Side-chain changes in an antibody Fv modelled against an ABM domain

The surface covered by the binder lay on an ABM domain-containing protein from a candidate division KSB1 bacterium. It comprised a largely hydrophobic patch between helices and strands, bordered by a lysine-bearing loop. All structures and binding changes were computed by structure prediction, and none was measured in the laboratory.

Target sequence: MTILKLTVFIKPQKRTEFLQAMQSLILAAPPELGCLERAVYQRIDDENAYCCVQIWESQEKMAAHVNTDRFKALLGAIQVLGEKNELSQSVLYPLKAKAEIRP

Starting Fv: VH: EVQLVESGGGLVQPGGSLRLSCAASGFTFSNGFMHWVRKAPGKGLEWVARIDLSDGDTRYADSVKGRFTISADTSKNTAYLQMNSLRAEDTAVYYCSRFDYGDGSVFGYWGQGTLVTVSS VL: DIQMTQSPSSLSASVGDRVTITCRASQDNSIFYAWYQEKPGKAPKLLIYSFGYLASGVPSRFSGSRSGTDFTLTISSLQPEDFATYYCQQFSFYTDTFGQGTKVEIK

A model of the two together, with the target as the first chain:
Amino acid sequence: MTILKLTVFIKPQKRTEFLQAMQSLILAAPPELGCLERAVYQRIDDENAYCCVQIWESQEKMAAHVNTDRFKALLGAIQVLGEKNELSQSVLYPLKAKAEIRP
Amino acid sequence: EVQLVESGGGLVQPGGSLRLSCAASGFTFSNGFMHWVRKAPGKGLEWVARIDLSDGDTRYADSVKGRFTISADTSKNTAYLQMNSLRAEDTAVYYCSRFDYGDGSVFGYWGQGTLVTVSS
Amino acid sequence: DIQMTQSPSSLSASVGDRVTITCRASQDNSIFYAWYQEKPGKAPKLLIYSFGYLASGVPSRFSGSRSGTDFTLTISSLQPEDFATYYCQQFSFYTDTFGQGTKVEIK
Repeated sequence: MTILKLTVFIKPQKRTEFLQAMQSLILAAPPELGCLERAVYQRIDDENAYCCVQIWESQEKMAAHVNTDRFKALLGAIQVLGEKNELSQSVLYPLKAKAEIRP
Repeated sequence: EVQLVESGGGLVQPGGSLRLSCAASGFTFSNGFMHWVRKAPGKGLEWVARIDLSDGDTRYADSVKGRFTISADTSKNTAYLQMNSLRAEDTAVYYCSRFDYGDGSVFGYWGQGTLVTVSS
Repeated sequence: DIQMTQSPSSLSASVGDRVTITCRASQDNSIFYAWYQEKPGKAPKLLIYSFGYLASGVPSRFSGSRSGTDFTLTISSLQPEDFATYYCQQFSFYTDTFGQGTKVEIK
């Protein structure tokens, strides 16, 4: 499984436009093959901090998604509407008995 | 077609001032970022400054803070770099650049550059 | 500030060679990164950005990948027009930083 996490800090005056973009580009988007989860979270402690999370069954499925026009439009919205952003990508491996998890 | 044209470079003595201009065309000059990037002789690219066209927010490299000022006039589709207290190490070709990610296909437009020489 | 450490600083290669250039960021924070090609007397040209997207008009022999803080530019089969200096960049709201450059020379 692969997790794609986009953290975005929005300028206060652009928050309404950002929420409209998230609704259109993520939440209202049609289902995609290999997408296990997609959600947009707002931080409780910062009404202008958002986390867009997607969980994909494989890196190949995630790679296909990031090449869509919809995803590129999402990146454009983040660039124009946000004041800072962070990317995190993780590959999840099954844990085994006594498996070691690196910090 | 996006075009960026720099002007205002020249020879100046240390401690002097110059104002660079970047005339822009082929896109909406009301949002996104404009940048100045320089390349000194024998050195690599160095980011200098940027302005957010939507709200006028500016950022500067530490090497130029307090000496350089980036600005824009959206009615003239022009960005500026006011360079004060110039030093020999400011000698470079100065590029303006648009760093914008609209539909995901437009990124990193550059002008031809303008030469600034600071020599005593 | 984010530091971008690029390696090697220069390399010599023959036409047809596979060339790999590496860039390491001091922090893994930004969605936006890029690779540029610079030739003498010309402005830098965008090659690769963000999730390995090719810029318009860039040949498919150029590819880019990222893993954590490591960014790689690959030229699968070097062509005569590919002899140039290559720069990586990471853009964030607080820092815009270029790597030191890699000069690719003909052997």

Numbering is sequential along each chain. Binder residues are marked VH or VL, and unmarked residues belong to the target. Initially, VL Ile31, Phe32, Phe51 and Tyr53 covered the patch, while VH Asp52 and Asp55 formed salt bridges with Lys11. Each step was compared with the parent sequence, the best design up to that point.

The first step was VL F32Y + T95S. VL Phe32 had packed against Leu75, Gln79 and Asn85, while VL Thr95 had no steady contact. The modelled interface was plausibly much less stable, and no reliable pose emerged. The added hydroxyl may have been hard to bury beside Leu75.

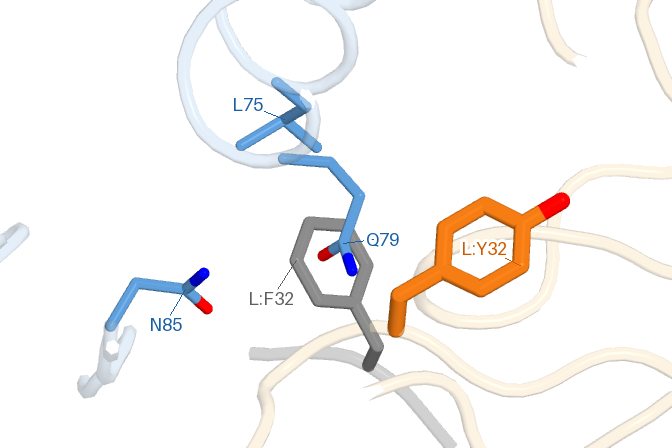
VL F32Y in orange, the old side chain in gray, and target Leu75, Gln79 and Asn85 in blue. These views use one predicted model apiece and draw its polar contacts as dashes; some don't hold up in repeat predictions, and the text doesn't count them.

In VH F33H + S54D, VH Phe33 had grazed Gln79 and VH Ser54 had hydrogen-bonded to Lys14. This variant was predicted to grip the target more tightly and became the parent sequence. VH His33 made no steady contact, but VH Asp54 formed a salt bridge with Lys14. Charge pairing was the likely benefit, although the two changes were not tested separately.

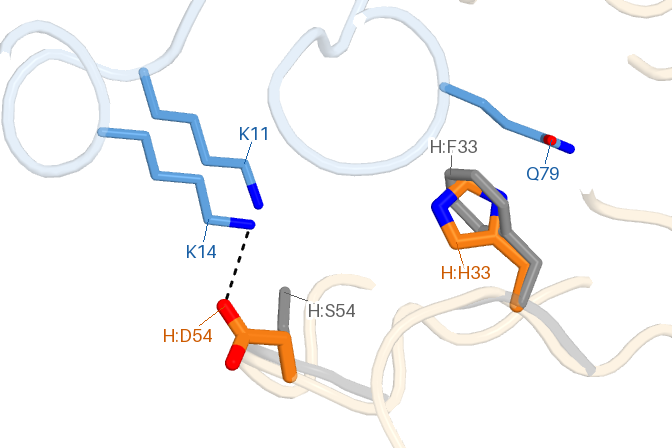
VH S54D + F33H with target Lys11, Lys14 and Gln79.

Next came VH D100E + VL Y53W. VH Asp100 had rested against Gln79. VL Tyr53 had hydrogen-bonded to the Val66 backbone and packed against Val66, Asn67, Lys72 and Leu75. Predicted binding was sharply diminished. VL Trp53 bonded to Asn67 instead and lay against Phe71, Lys72 and Leu75, while VH Glu100 lost steady contact. Despite some new packing elsewhere, the backbone bonds from VH Phe99 and Tyr101 to Gln79 vanished, suggesting that the larger side chains had unseated the binder.

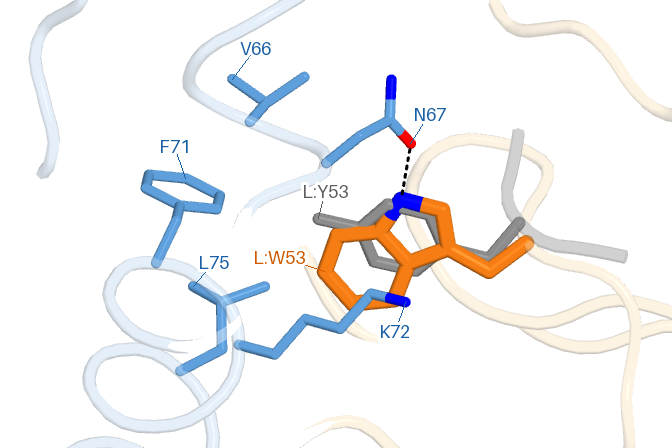
VL Y53W with target Val66, Asn67, Phe71, Lys72 and Leu75.

VH D100P + VL F32I replaced the aspartate against Gln79 and the ring against Leu75, Ile78, Gln79 and Asn85. The computed interface was far less stable, with no dependable pose. Proline may have distorted the loop, or isoleucine may have covered the patch poorly.

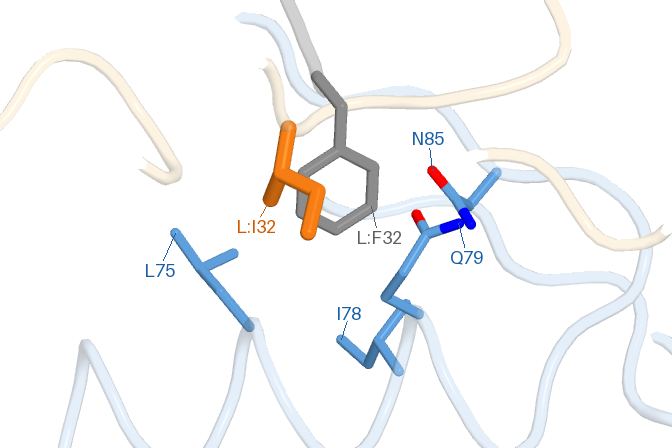
VL F32I with target Leu75, Ile78, Gln79 and Asn85.

Before VH Y101N + VL N29W, VH Tyr101 had lain against Leu75 and Gly76 and bonded through its backbone to Gln79, while VL Asn29 shared a backbone hydrogen bond with Leu87. The variant was expected to hold the target much more loosely. VH Asn101 only brushed Gly76 and Val80, and VL Trp29 paired with the Asn85 backbone instead. VH Asp55 lost Lys11, and VH Asp54 approached the like-charged Glu17, so the whole binder had apparently shifted.

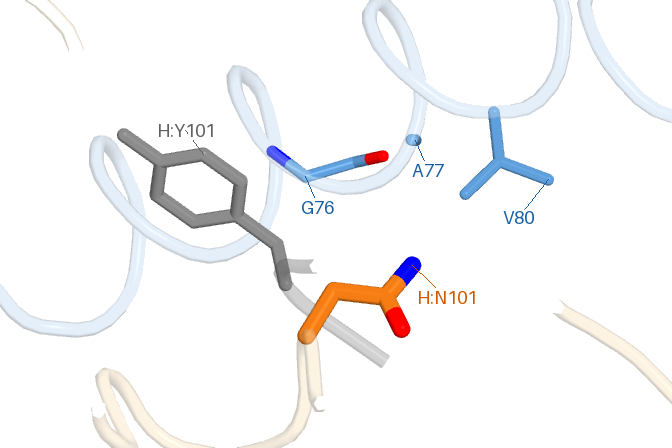
VH Y101N with target Gly76, Ala77 and Val80, the old binder laid onto the new pose.

VH Y101T + VL F32D removed both rings that met Leu75 and Gln79. Predicted binding fell steeply, and the binder could not be placed reliably. Burying a carboxylate beside Leu75 and Ile78 would be costly, and threonine offered little replacement surface.

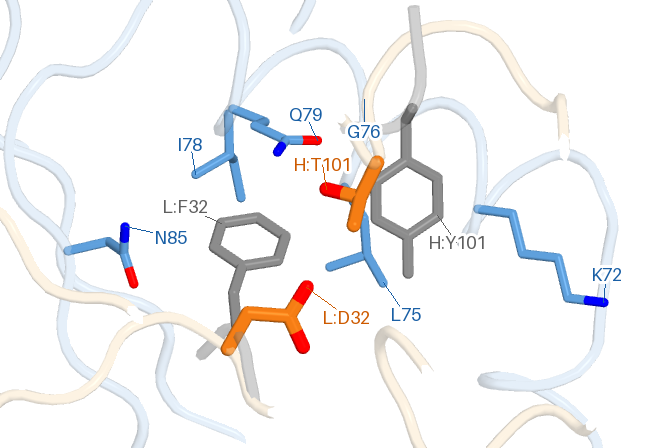
VH Y101T + VL F32D, laid onto the earlier pose, with target Lys72, Leu75, Gly76, Ile78, Gln79 and Asn85.

VH D54R + VL Y53D altered the salt-bridge partner of Lys14 and the tyrosine bonded to Val66. The modelled interface was much less stable and had no settled pose. Arginine probably repelled the lysine loop, and aspartate lacked the tyrosine's reach and flat face.

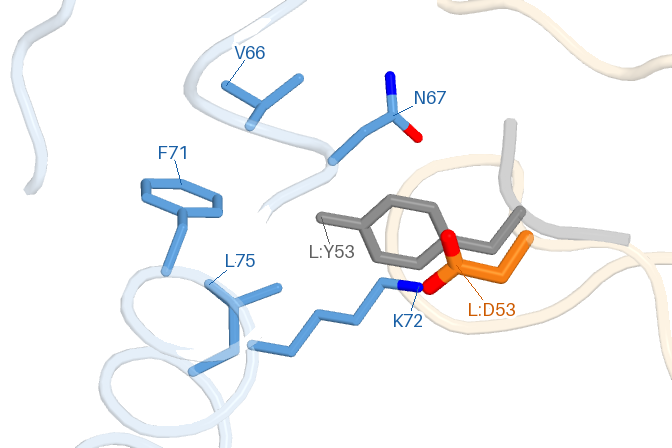
VL Y53D, laid onto the earlier pose, with target Val66, Asn67, Phe71, Lys72 and Leu75.

In VH D57N + VL F51T, VH Asp57 had only skimmed Lys11, whereas VL Phe51 had nestled among Leu4, Val66, Phe71, Leu75 and Leu87. The predicted grip was far looser, without a credible pose. Threonine presumably left this hydrophobic hollow underfilled, though the lost charge may have contributed.

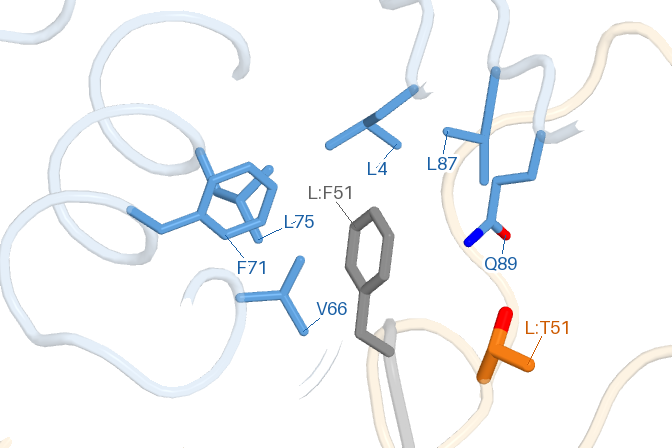
VL F51T, laid onto the earlier pose, with target Leu4, Val66, Phe71, Leu75, Leu87 and Gln89.

VH D100W + VL N29I changed the residues that met Gln79 and the Leu87 backbone, respectively. Computed binding was greatly reduced. VH Trp100 merely grazed Gly76 and Val80, and VL Ile29 had no steady contact. VH His33 gained a hydrogen bond to Lys11, but the VH Asp55 salt bridge and backbone bonds to Gln79 disappeared, and VH Asp54 neared Glu17. Added bulk may have displaced the binder.

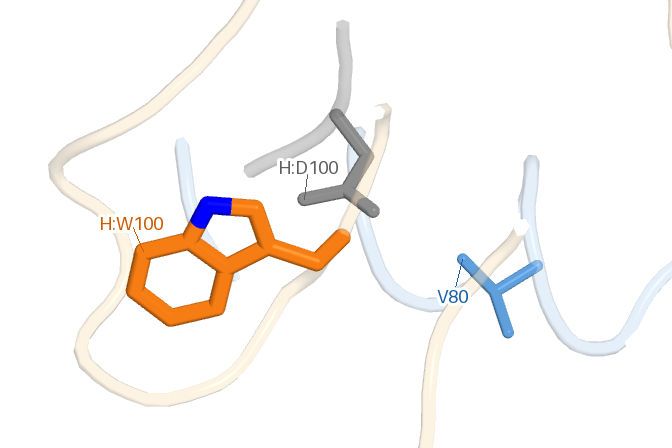
VH D100W with target Val80, the old binder laid onto the new pose.

In VL F93Y + T95S, VL Phe93 had packed against Glu83 and Lys84, and VL Thr95 had no lasting contact. The modelled interface was plausibly more stable, and this variant became the parent sequence. VL Tyr93 kept the same partners, VL Ser95 stayed clear, and VH Tyr101 lost its packing against Leu75. A hydroxyl might suit the charged neighbours, but the contacts did not explain the gain.

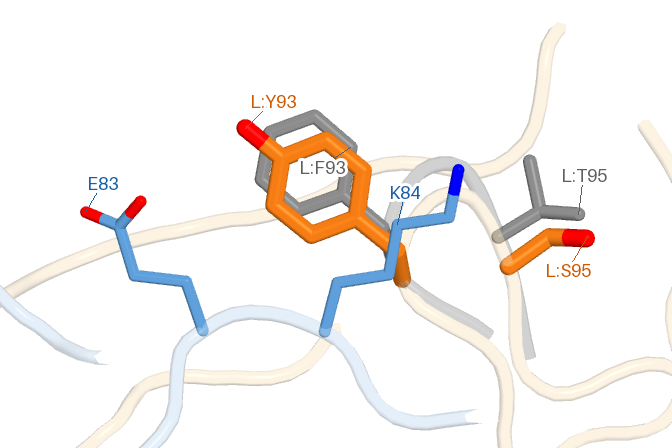
VL F93Y + T95S with target Glu83 and Lys84.

VL S30H + Y53W followed. VL Ser30 had lightly touched Asn85, Glu86 and Leu87, and VL Tyr53 had lain against Val66, Lys72 and Leu75. The binder was predicted to grip far more loosely and found no reliable pose. Either larger side chain could have crowded the interface.

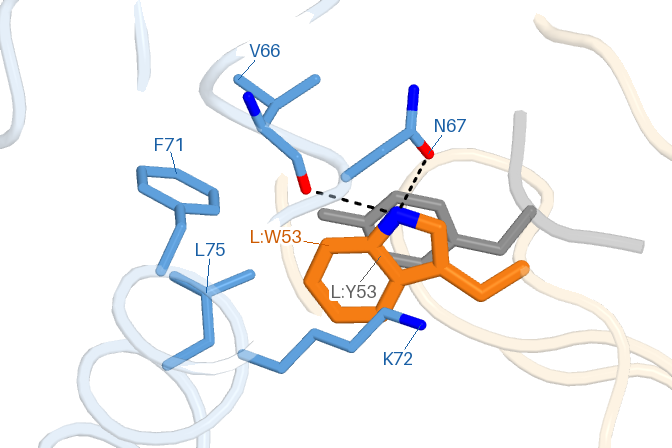
VL Y53W with target Val66, Asn67, Phe71, Lys72 and Leu75.

VL I31L + Y53F altered the isoleucine packed among Leu6, Ile78, Asn85 and Leu87, and the tyrosine bonded to Val66. Predicted binding dropped sharply, leaving no trustworthy pose. Both changes were conservative, so the isoleucine's branching, the tyrosine's hydroxyl or both probably mattered.

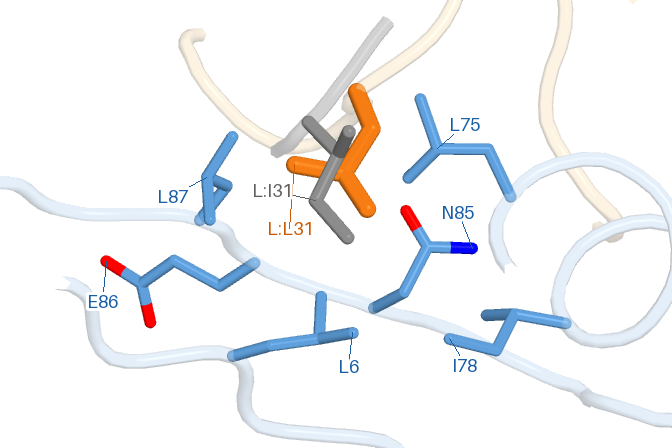
VL I31L with target Leu6, Leu75, Ile78, Asn85, Glu86 and Leu87.

VH D55E + VL Y53L replaced a salt-bridge partner of Lys11 and the same tyrosine. The computed interface was far less stable, its pose unresolved. Leucine could not supply the hydrogen bond to Val66, and glutamate may have been too long despite retaining the charge.

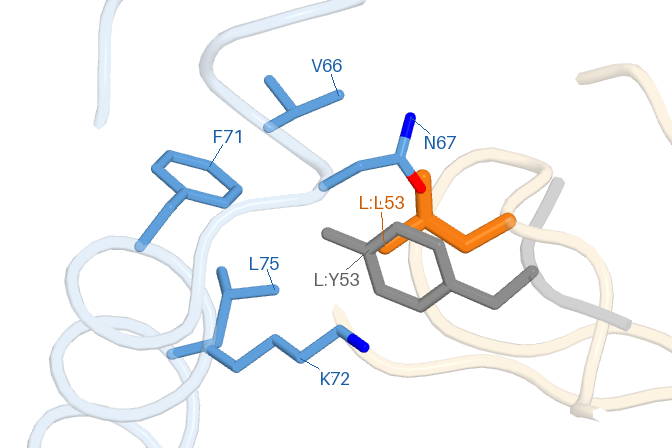
VL Y53L with target Val66, Asn67, Phe71, Lys72 and Leu75.

VL Y53R + Y93W changed the tyrosines beside Lys72 and Lys84, respectively. The expected grip was much weaker, and no convincing pose appeared. Arginine may have been repelled by Lys72, while the effect of tryptophan could not be separated.

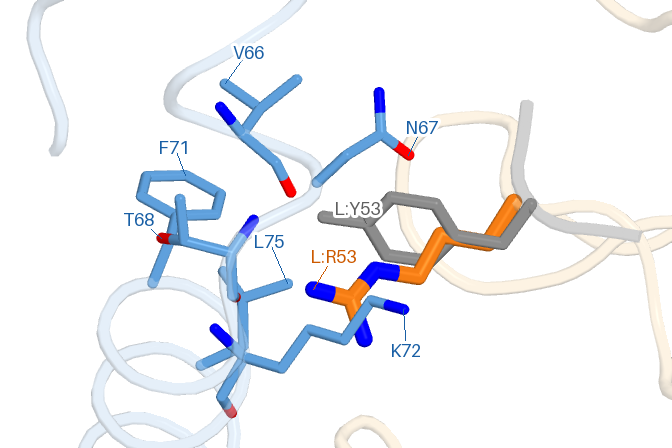
VL Y53R, laid onto the earlier pose, with target Val66, Asn67, Thr68, Phe71, Lys72 and Leu75.

In VH F99L + VL F32Y, VH Phe99 had bonded through its backbone to Gln79, and VL Phe32 had covered Leu75, Ile78, Gln79 and Asn85. Predicted binding was severely diminished, with no reliable pose. Having now fared poorly alongside different partner changes, VL Tyr32 was the likelier cause.

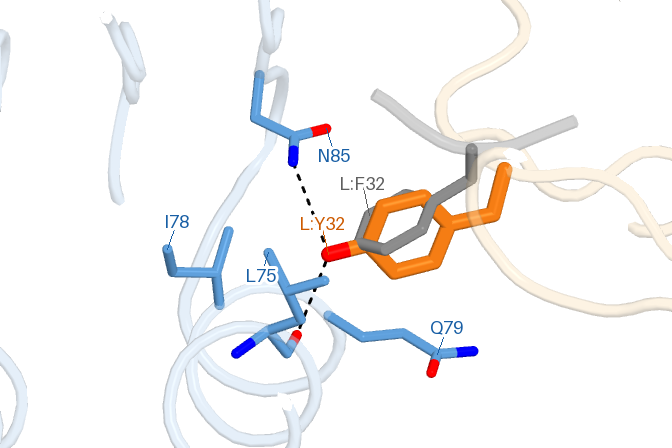
VL F32Y with target Leu75, Ile78, Gln79 and Asn85.

VL F32D + Y93N exchanged that same phenylalanine and the ring against Glu83 and Lys84. The modelled interface was much less stable and could not be defined with confidence. Small polar side chains probably surrendered packing at both sites.

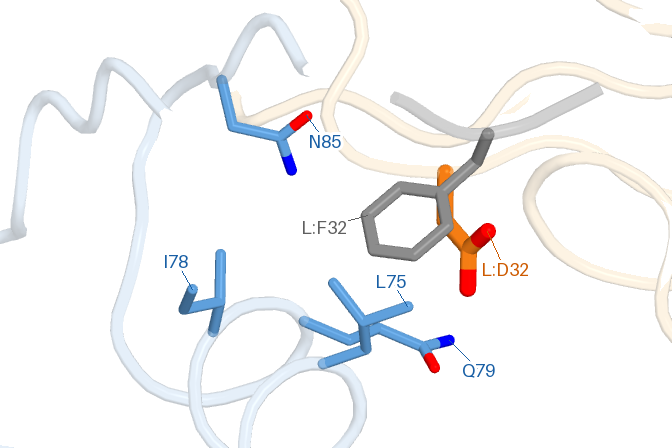
VL F32D with target Leu75, Ile78, Gln79 and Asn85.

In VH G102W + VL Y93D, VH Gly102 had skirted Lys72, Ala73, Gly76 and Gln79, while VL Tyr93 had rested on Glu83 and Lys84. The predicted grip was far looser. VH Trp102 made no steady contact, and VL Asp93 kept only Lys84. There may have been no room for tryptophan against the helix, and Glu83 may have repelled the aspartate.

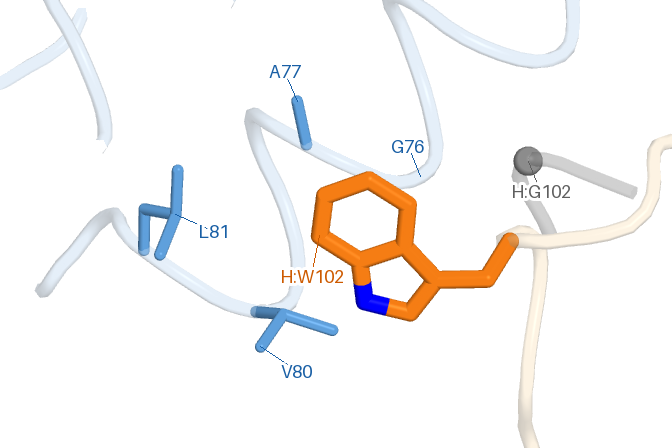
VH G102W with target Gly76, Ala77, Val80 and Leu81, the old binder laid onto the new pose.

The best design overall therefore carried VH F33H + S54D and VL F93Y + T95S. It was predicted to bind far better than the starting Fv, through a confidently modelled interface.

Final Fv: VH: EVQLVESGGGLVQPGGSLRLSCAASGFTFSNGHMHWVRKAPGKGLEWVARIDLDDGDTRYADSVKGRFTISADTSKNTAYLQMNSLRAEDTAVYYCSRFDYGDGSVFGYWGQGTLVTVSS VL: DIQMTQSPSSLSASVGDRVTITCRASQDNSIFYAWYQEKPGKAPKLLIYSFGYLASGVPSRFSGSRSGTDFTLTISSLQPEDFATYYCQQFSYYSDTFGQGTKVEIK

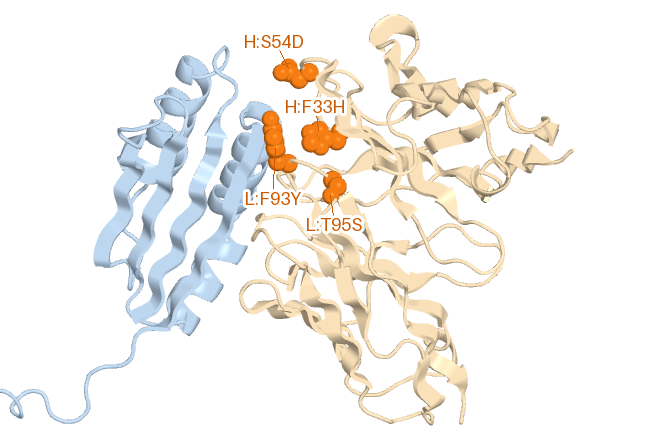
The final complex, with the target pale blue, the binder pale orange and the side chains that differ from the start as orange spheres.

Because changes came in pairs, preferences at single positions remained inferences. The predictions favored closely fitted hydrophobic side chains over the patch around Leu75 and Leu87: isoleucine at VL 31, phenylalanine at VL 32 and 51, and tyrosine at VL 53, whose hydroxyl could reach the Val66 backbone. They favored aspartates at VH 52, 54 and 55 facing Lys11, with VH Asp54 also engaging Lys14, and tyrosine at VL 93 against Glu83 and Lys84. Backbone hydrogen bonds completed the interface, from VH Phe99 and Tyr101 to Gln79, VL Asn29 to Leu87, and VL Ile31 to Asn85. The predictions argued against positive charge near the lysines, extra bulk at VH 100 or 102, and small, polar or even closely similar replacements within the hydrophobic patch.